Interviewer: A phenylalanine stands out at this site, an aromatic ring among aliphatic and polar side chains. What protein does it belong to?

Designer: The target is a four helix bundle protein from an Oscillospiraceae bacterium. Every structure and outcome here comes from computational prediction, with nothing measured in a lab.

Interviewer: The target sequence is: MLKCIRGDIVKENKLIELSMDFSVSVLNAVDSIKGHYALINQIERSATSIGANIHEANYAQSKADFISKLQIALKETYETEYWLELFQKAGFLNEVTTKALLNQCGTIRRLLIASVNTAKNNK

The starting minibinder is: REEIIRLILQGGEENATKALKLMRGMSREEAEEVVEEARRIAKERGLKEAEYYIIVIEFNLGMLFLPD

Folding the sequences together gives this model.
């Protein structure tokens, strides 16, 4: 007989995967920047906070907590987009890299908005 | 699971329903509704938007068991 399939599927959510990939992409993109360490710390914090809060939403104890974690992640997407634009205009990141990162961030933002709206409408 | 999304959009309704049930324990009726909406979105707005719809539904399923 076939063995039972292991059932830990919570960790394989696509939104979690996209946000982890984005965090790694930002970390890799800033790795070559020399100096400006306070600003680099800011973009690293905001970018990785997106995924951290999405992850925490899966462990929410209430629907309100779930929505709250996602709204925090959403706020961090807007902050991260600001840093990405600043880094490009300051010459820390090139236009091609910035556009790719903004596209990844924008996809996550749209999914977060839709997820929050779905959660608010489902009681 | 990109393969599950592809099956939903290309395969028959029964295969897509099975995939959704395996992923999240969704009822057959709920899975059929999601498949029909995803196909409508794909026809009207494209496959990418249909994929986004599925991702959101999948992510929100765990919330259904939480208290308000």
């Amino acid at each position: 007989m076939l063995k039972c399939i292991r059932g830990d599927i919570v960790k394989e959510n696509k939104l979690i995967e996209l946000s982890m990939d984005f965090s790694v992409s930002v970390l890799n993109a800033v790795d070559s920047i020399k100096g400006h360490y306070a600003l680099i710390n800011q973009i690293e914090r905001s970018a990785t906070s997106i995924g951290a809060n999405i992850h925490e939403a899966n462990y929410a104890q209430s629907k309100a907590d779930f929505i709250s974690k996602l709204q925090i992640a959403l706020k961090e997407t807007y902050e991260t987009e600001y840093w990405l634009e600043l880094f490009q205009k300051a010459g820390f990141l090139n236009e091609v890299t910035t556009k790719a990162l903004l596209n990844q961030c924008g996809t996550i933002r749209r999914l977060l908005i839709a997820s929050v709206n779905t959660a608010k409408n489902n009681k | 699971r990109e393969e599950i999304i592809r099956l939903i959009l290309q395969g028959g309704e029964e295969n897509a329903t099975k995939a959704l049930k395996l992923m999240r324990g969704m009822s057959r009726e709920e899975a059929e509704e999601v498949v029909e909406e995803a196909r409508r979105i794909a026809k009207e707005r494209g496959l990418k938007e249909a994929e986004y719809y599925i991702i959101v539904i999948e992510f929100n399923l765990g919330m259904l068991f939480l208290p308000d």

What does the binder mutation Leu66Glu do?

Designer: It makes a poorer predicted binder. Leu66, in the binder's tail loop, rests against target Ala60, Gln61, Ser62 and Lys63. The variant has no reliable pose, but a charged group plausibly suits this patch less than a hydrophobic one.

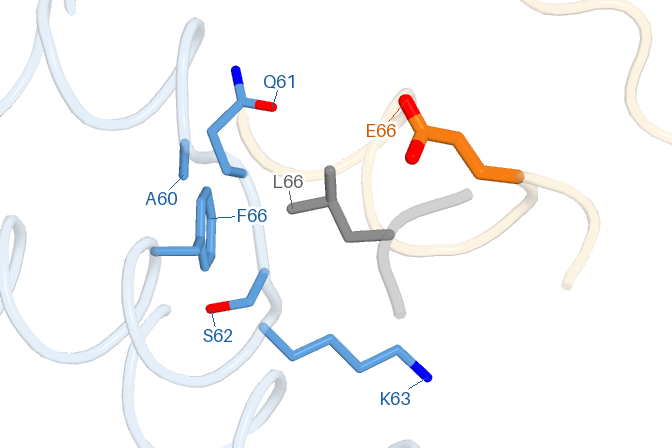
Leu66Glu is laid onto the earlier pose near target Ala60, Ser62 and Lys63, with the old side chain gray, the new one orange and target residues blue. Only one of the repeated predictions is pictured each time, with dashes for its possible hydrogen bonds; only those that persist from model to model count as bonds in the text.

Interviewer: And Glu2Arg, in the binder's first helix?

Designer: Predicted binding is about the same. Glu2 only grazes target Lys14, and arginine finds no lasting partner. Elsewhere, binder Phe59 gains contact with target Asn58, while binder Tyr52 loses its hydrogen bond to target Thr107.

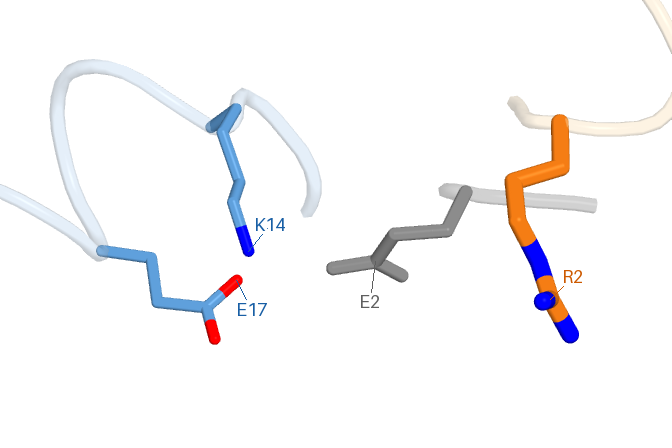
Glu2Arg is shown near target Lys14 and Glu17.

Interviewer: What about Glu58Tyr with Pro67Ser?

Designer: That variant is a far poorer predicted binder, and its placement is uncertain. Glu58, in helix 4, hardly reaches target Asn13, whereas Pro67 lies against target Ser62 and shares a backbone hydrogen bond with Lys63. Proline may hold the tail in shape, but either mutation could be responsible.

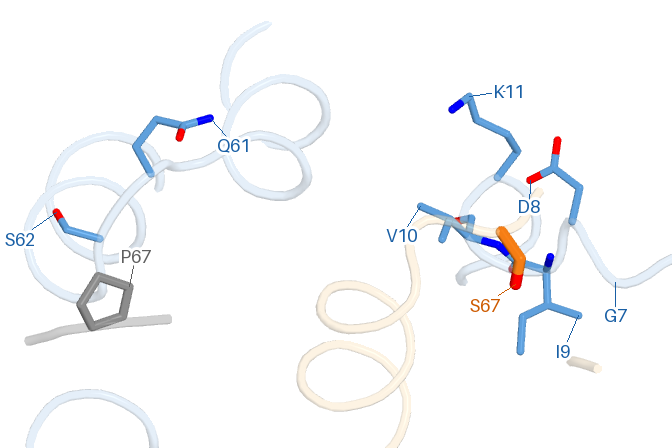
Pro67Ser is laid onto the earlier pose near target Lys11, Gln61 and Ser62.

Interviewer: How do Glu49Asp and Asp68Asn fare together?

Designer: They give a poorer predicted binder, with no dependable pose. Glu49 in helix 4 forms a salt bridge with target Arg110, as the tail's Asp68 does with target Lys63. Shortening one acid and neutralizing the other may weaken those pairings.

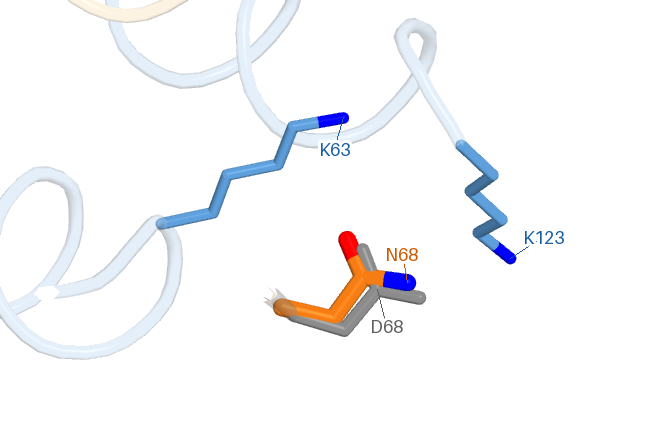
Asp68Asn is shown with target Lys63 and Lys123.

Interviewer: What happens with Val56Ser?

Designer: The result is a poorer predicted binder. Val56, on helix 4, sits against target Leu111 and Ala114. The variant cannot be placed reliably, but a small polar serine probably covers that nonpolar surface less well.

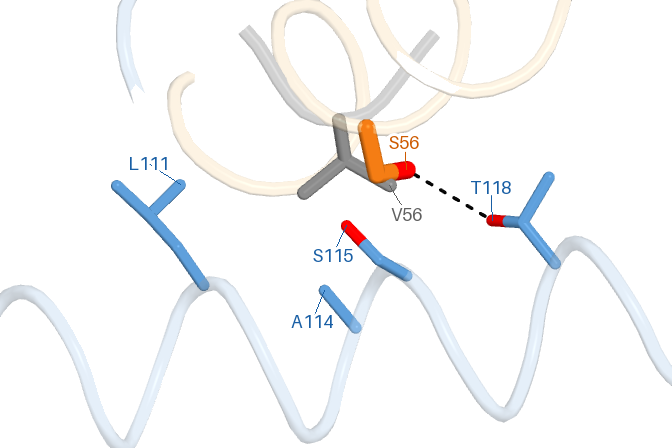
Val56Ser is shown among target Leu111, Ala114, Ser115 and Thr118.

Interviewer: And Tyr52Phe, on the same helix?

Designer: It is a poorer predicted binder, without a settled pose. Tyr52 lies against target Thr107, Arg110 and Leu111 and hydrogen bonds to Thr107. Losing the hydroxyl may matter, though Glu2Arg loses that bond at no evident cost, so the explanation is incomplete.

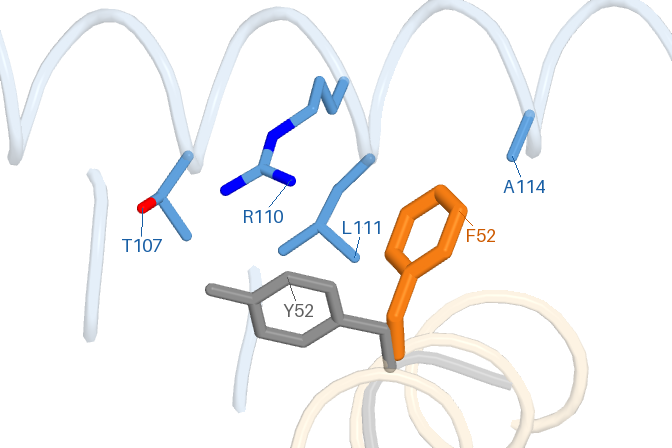
Tyr52Phe is laid onto the earlier pose beside target Thr107, Arg110 and Leu111.

Interviewer: What about Tyr52Val?

Designer: This too is a poorer predicted binder with an uncertain pose. Valine lacks both ring and hydroxyl, so it may not reach what tyrosine touches in this arrangement. The starting sequence remains the best design so far.

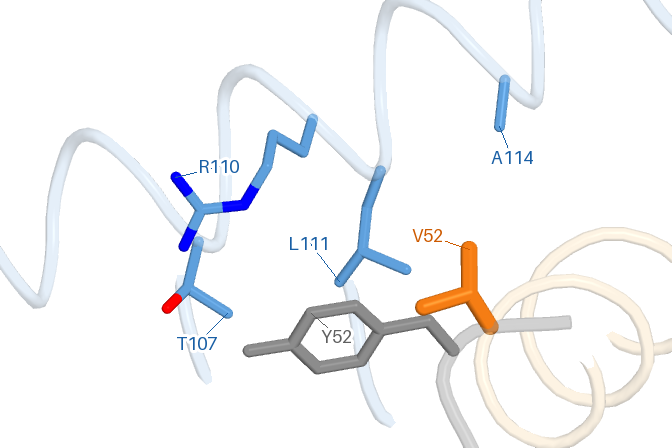
Tyr52Val is shown beside target Thr107, Arg110 and Leu111.

Interviewer: What do Ile55Thr and Phe59Thr do together?

Designer: They make a far better predicted binder, and both carry forward. On helix 4, Ile55 touches target Lys14, Leu15 and Leu111, and threonine keeps Lys14 and Leu111. Phe59 reaches target Asn13, Leu15, Ile16, Ile54, Leu70 and that aromatic Phe66, whereas Thr59 meets only Leu15 and Ser115.

The binder also shifts. In its helix 2, Thr17 and Lys21 gain backbone hydrogen bonds to target Asn122, and Leu20 meets target Thr118. Binder Glu49 loses its salt bridge, Val56 leaves target Leu111, and Asn60 stops packing against target Ser115. Smaller side chains may let the binder settle with helix 2 engaged, though neither mutation can be credited alone.

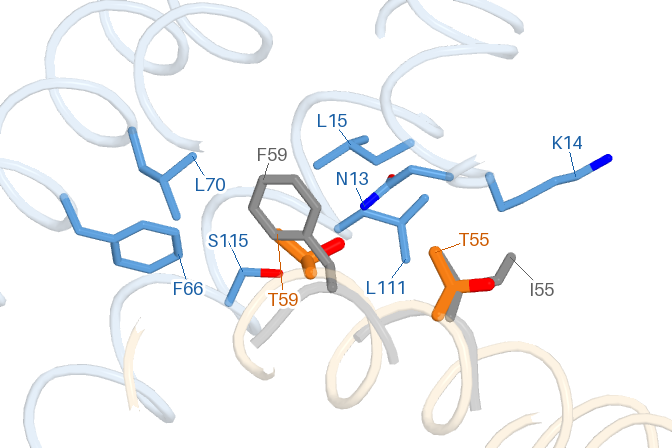
Ile55Thr and Phe59Thr are shown with target Lys14, Leu15, Phe66, Leu111 and Ser115.

Interviewer: From there, what about Glu13Lys with Tyr52Lys?

Designer: The pair yields a far poorer predicted binder, with no trustworthy pose. In the best design so far, Glu13 of helix 2 hydrogen bonds to target Asn117, while Tyr52 bonds to the backbone of target Arg110 and touches Leu111. Added positive charge near Arg110 may be unfavorable, but the two effects cannot be separated.

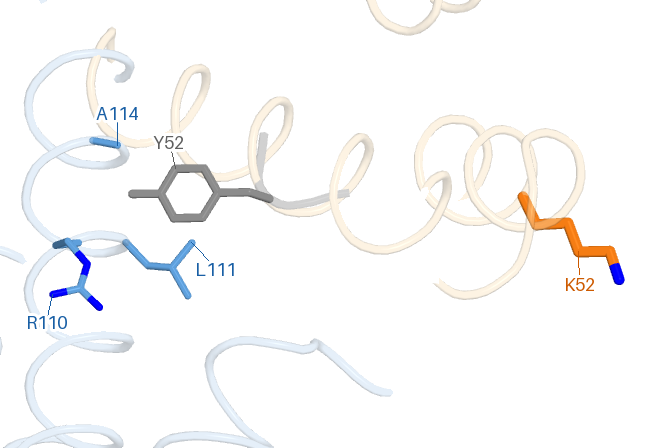
Tyr52Lys is laid onto the earlier pose near target Arg110, Leu111 and Ala114.

Interviewer: And Thr17Ser with Tyr52Pro?

Designer: This is a better predicted binder and becomes the best design so far. Ser17 keeps the backbone hydrogen bond to target Asn122 and adds another bond to it. Pro52 gives up the bond to target Arg110 and only brushes Leu111. Binder Leu20 also leaves target Thr118, and binder Leu64 leaves Asn122. The added bond may outweigh these losses, and the shifted pose may depend less on tyrosine, but neither mutation is tested alone.

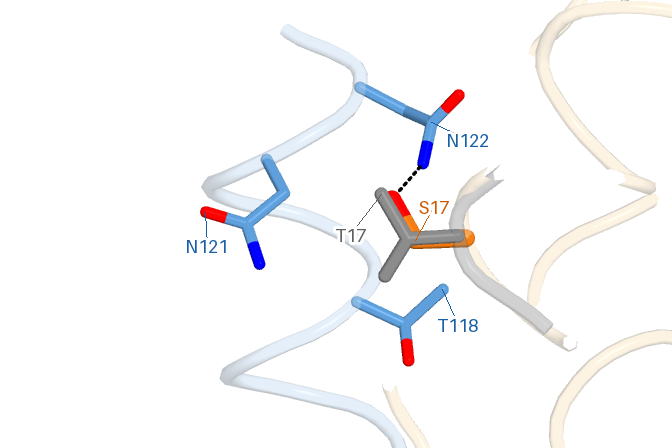
Thr17Ser is shown with target Thr118, Asn121 and Asn122.

Interviewer: How does Asn60Val fare?

Designer: It gives a better predicted binder and is kept. Asn60, on helix 4, touches target Phe66, Thr118 and Ala119 and hydrogen bonds to the backbone of Ser115 and Ala119. Valine sits against Ser115, Thr118 and Ala119 without those bonds. Binder Met63 gains target Ile67, while binder Lys21 loses packing with target Asn122 and binder Glu36 loses its salt bridge to target Lys11. A helical backbone already satisfies most of its own hydrogen bonding, so a compact nonpolar neighbor may suit it better.

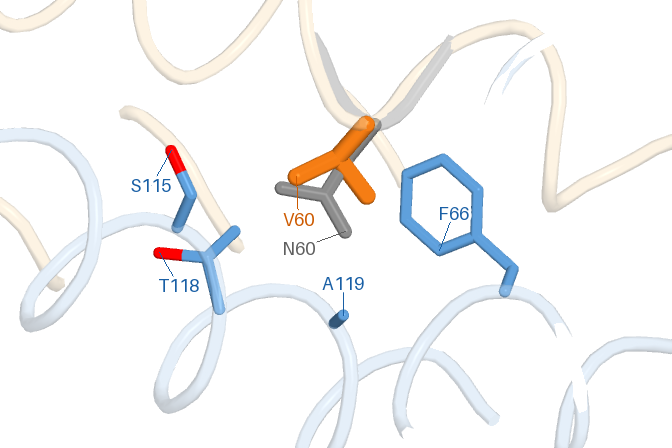
Asn60Val is shown among target Phe66, Ser115, Thr118 and Ala119.

Interviewer: What about Arg24Glu with Leu66Met?

Designer: Predicted binding hardly changes, so neither is kept. Arg24, in helix 2, lies near the like charge of target Lys63 but hydrogen bonds to the backbone of Asn122. Glutamate removes both the repulsion and the bond, which may cancel out. Met66 keeps leucine's contacts with target Ala60 and Ser62 and adds target Phe66.

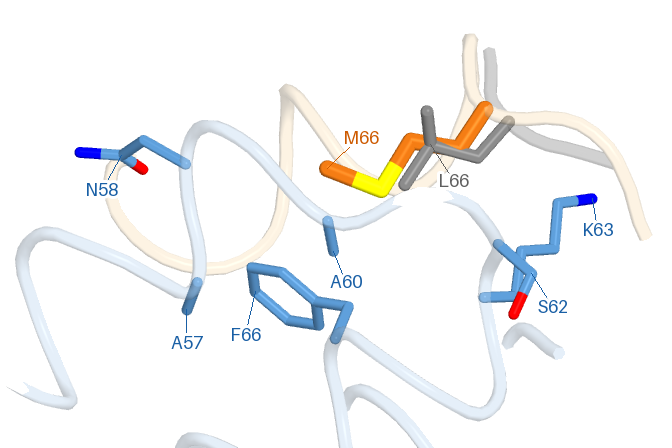
Leu66Met is shown with target Ala60, Ser62, Lys63 and Phe66.

Interviewer: And Glu36Asp, in helix 3?

Designer: It is an equally good predicted binder, near enough, and is not adopted. Glu36 scarcely reaches target Lys11. Aspartate forms a salt bridge with it, but binder Glu32 loses its own, so the lysine seems simply to change partners.

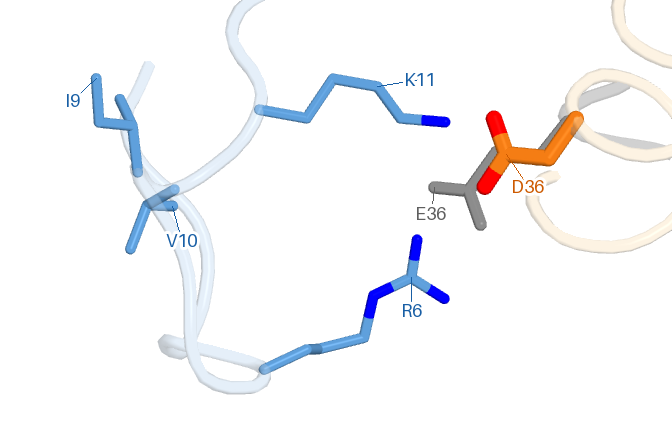
Glu36Asp is shown near target Arg6, Ile9, Val10 and Lys11.

Interviewer: What do Leu20Gly and Leu66Gly do?

Designer: Together they make a far poorer predicted binder. Position 20 nearly loses target Asn122, and position 66 lets go of target Ala60 and Ser62. Binder Lys21 loses its bond to the backbone of target Asn121, and binder Glu32 parts from target Lys11. New contacts, from binder Arg24 to target Asn122 and binder Val60 to target Phe66, do not compensate. Glycine removes packing surface and may loosen the backbone at either position.

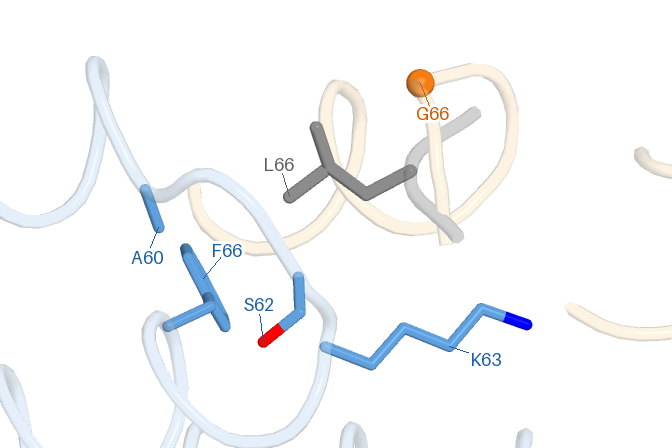
Leu66Gly is shown with target Ala60, Ser62, Lys63 and Phe66.

Interviewer: How about Leu20Val with Glu36Phe?

Designer: The prediction is about level, and the best design so far stands. Valine preserves leucine's contact with target Asn122, while Phe36 finds no steady partner. The same Lys21 and Glu32 contacts disappear as in the glycine variant, which suggests that their loss does not explain that large drop.

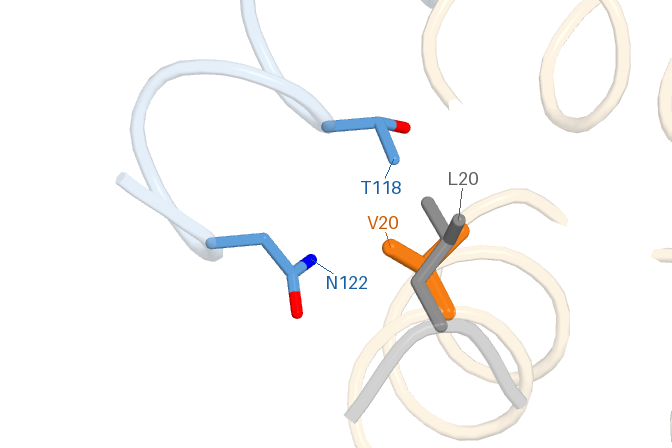
Leu20Val is shown beside target Thr118 and Asn122.

Interviewer: And Glu58Ala with Leu66Met?

Designer: It is a comparable predicted binder, and neither mutation carries forward. Glu58 now rests on target Asn13 and hydrogen bonds to the backbone of Lys14, whereas alanine only skims Asn13. Met66 again adds target Phe66, and binder Arg39 gains a bond to the backbone of target Glu12. The gains may offset the losses.

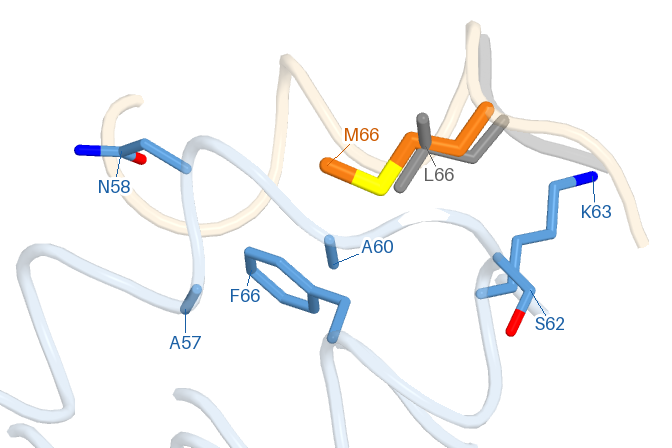
Leu66Met is shown near target Ala57, Asn58, Ala60, Ser62 and Phe66.

Interviewer: Which design is best overall?

Designer: The one carrying Thr17Ser, Tyr52Pro, Ile55Thr, Phe59Thr and Asn60Val. It is a far better predicted binder than the start, with a confidently modelled interface.

Its sequence is: REEIIRLILQGGEENASKALKLMRGMSREEAEEVVEEARRIAKERGLKEAEPYITVIETVLGMLFLPD

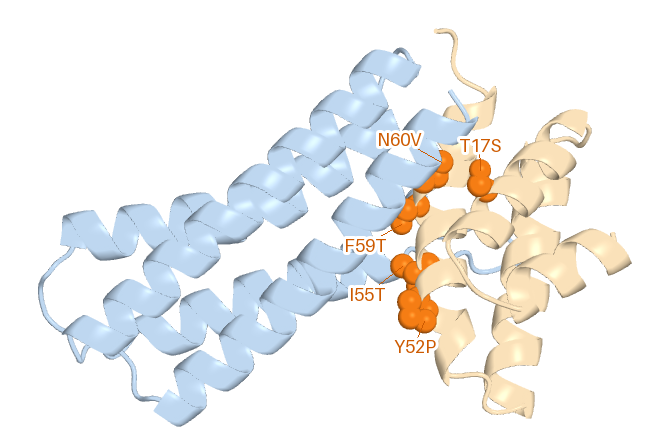
The final complex shows the target in pale blue and the binder in pale orange, with side chains that differ from the start as orange spheres.

Interviewer: So what does this target want from a binder?

Designer: The predictions favor compact side chains along binder helix 4: threonines at 55 and 59 against target Leu15, and valines at 56 and 60 against the helix bearing Ala114 and Thr118. Binder Met63 covers target Phe66 and Ile67, though no variant tests it.

They also favor helix 2 lying beside the target's final helix, with binder Glu13 bonding to target Asn117, and a small polar Ser17 and an aliphatic residue at 20 meeting target Asn122. In the binder's tail, they favor leucine or methionine at 66, with Pro67 and an acidic Asp68 engaging target Lys63.

They disfavor glutamate at binder position 66 and serine at 56, at least in the starting pose, as well as paired glycines at 20 and 66 and paired lysines at 13 and 52. Rearranging peripheral charges makes little predicted difference.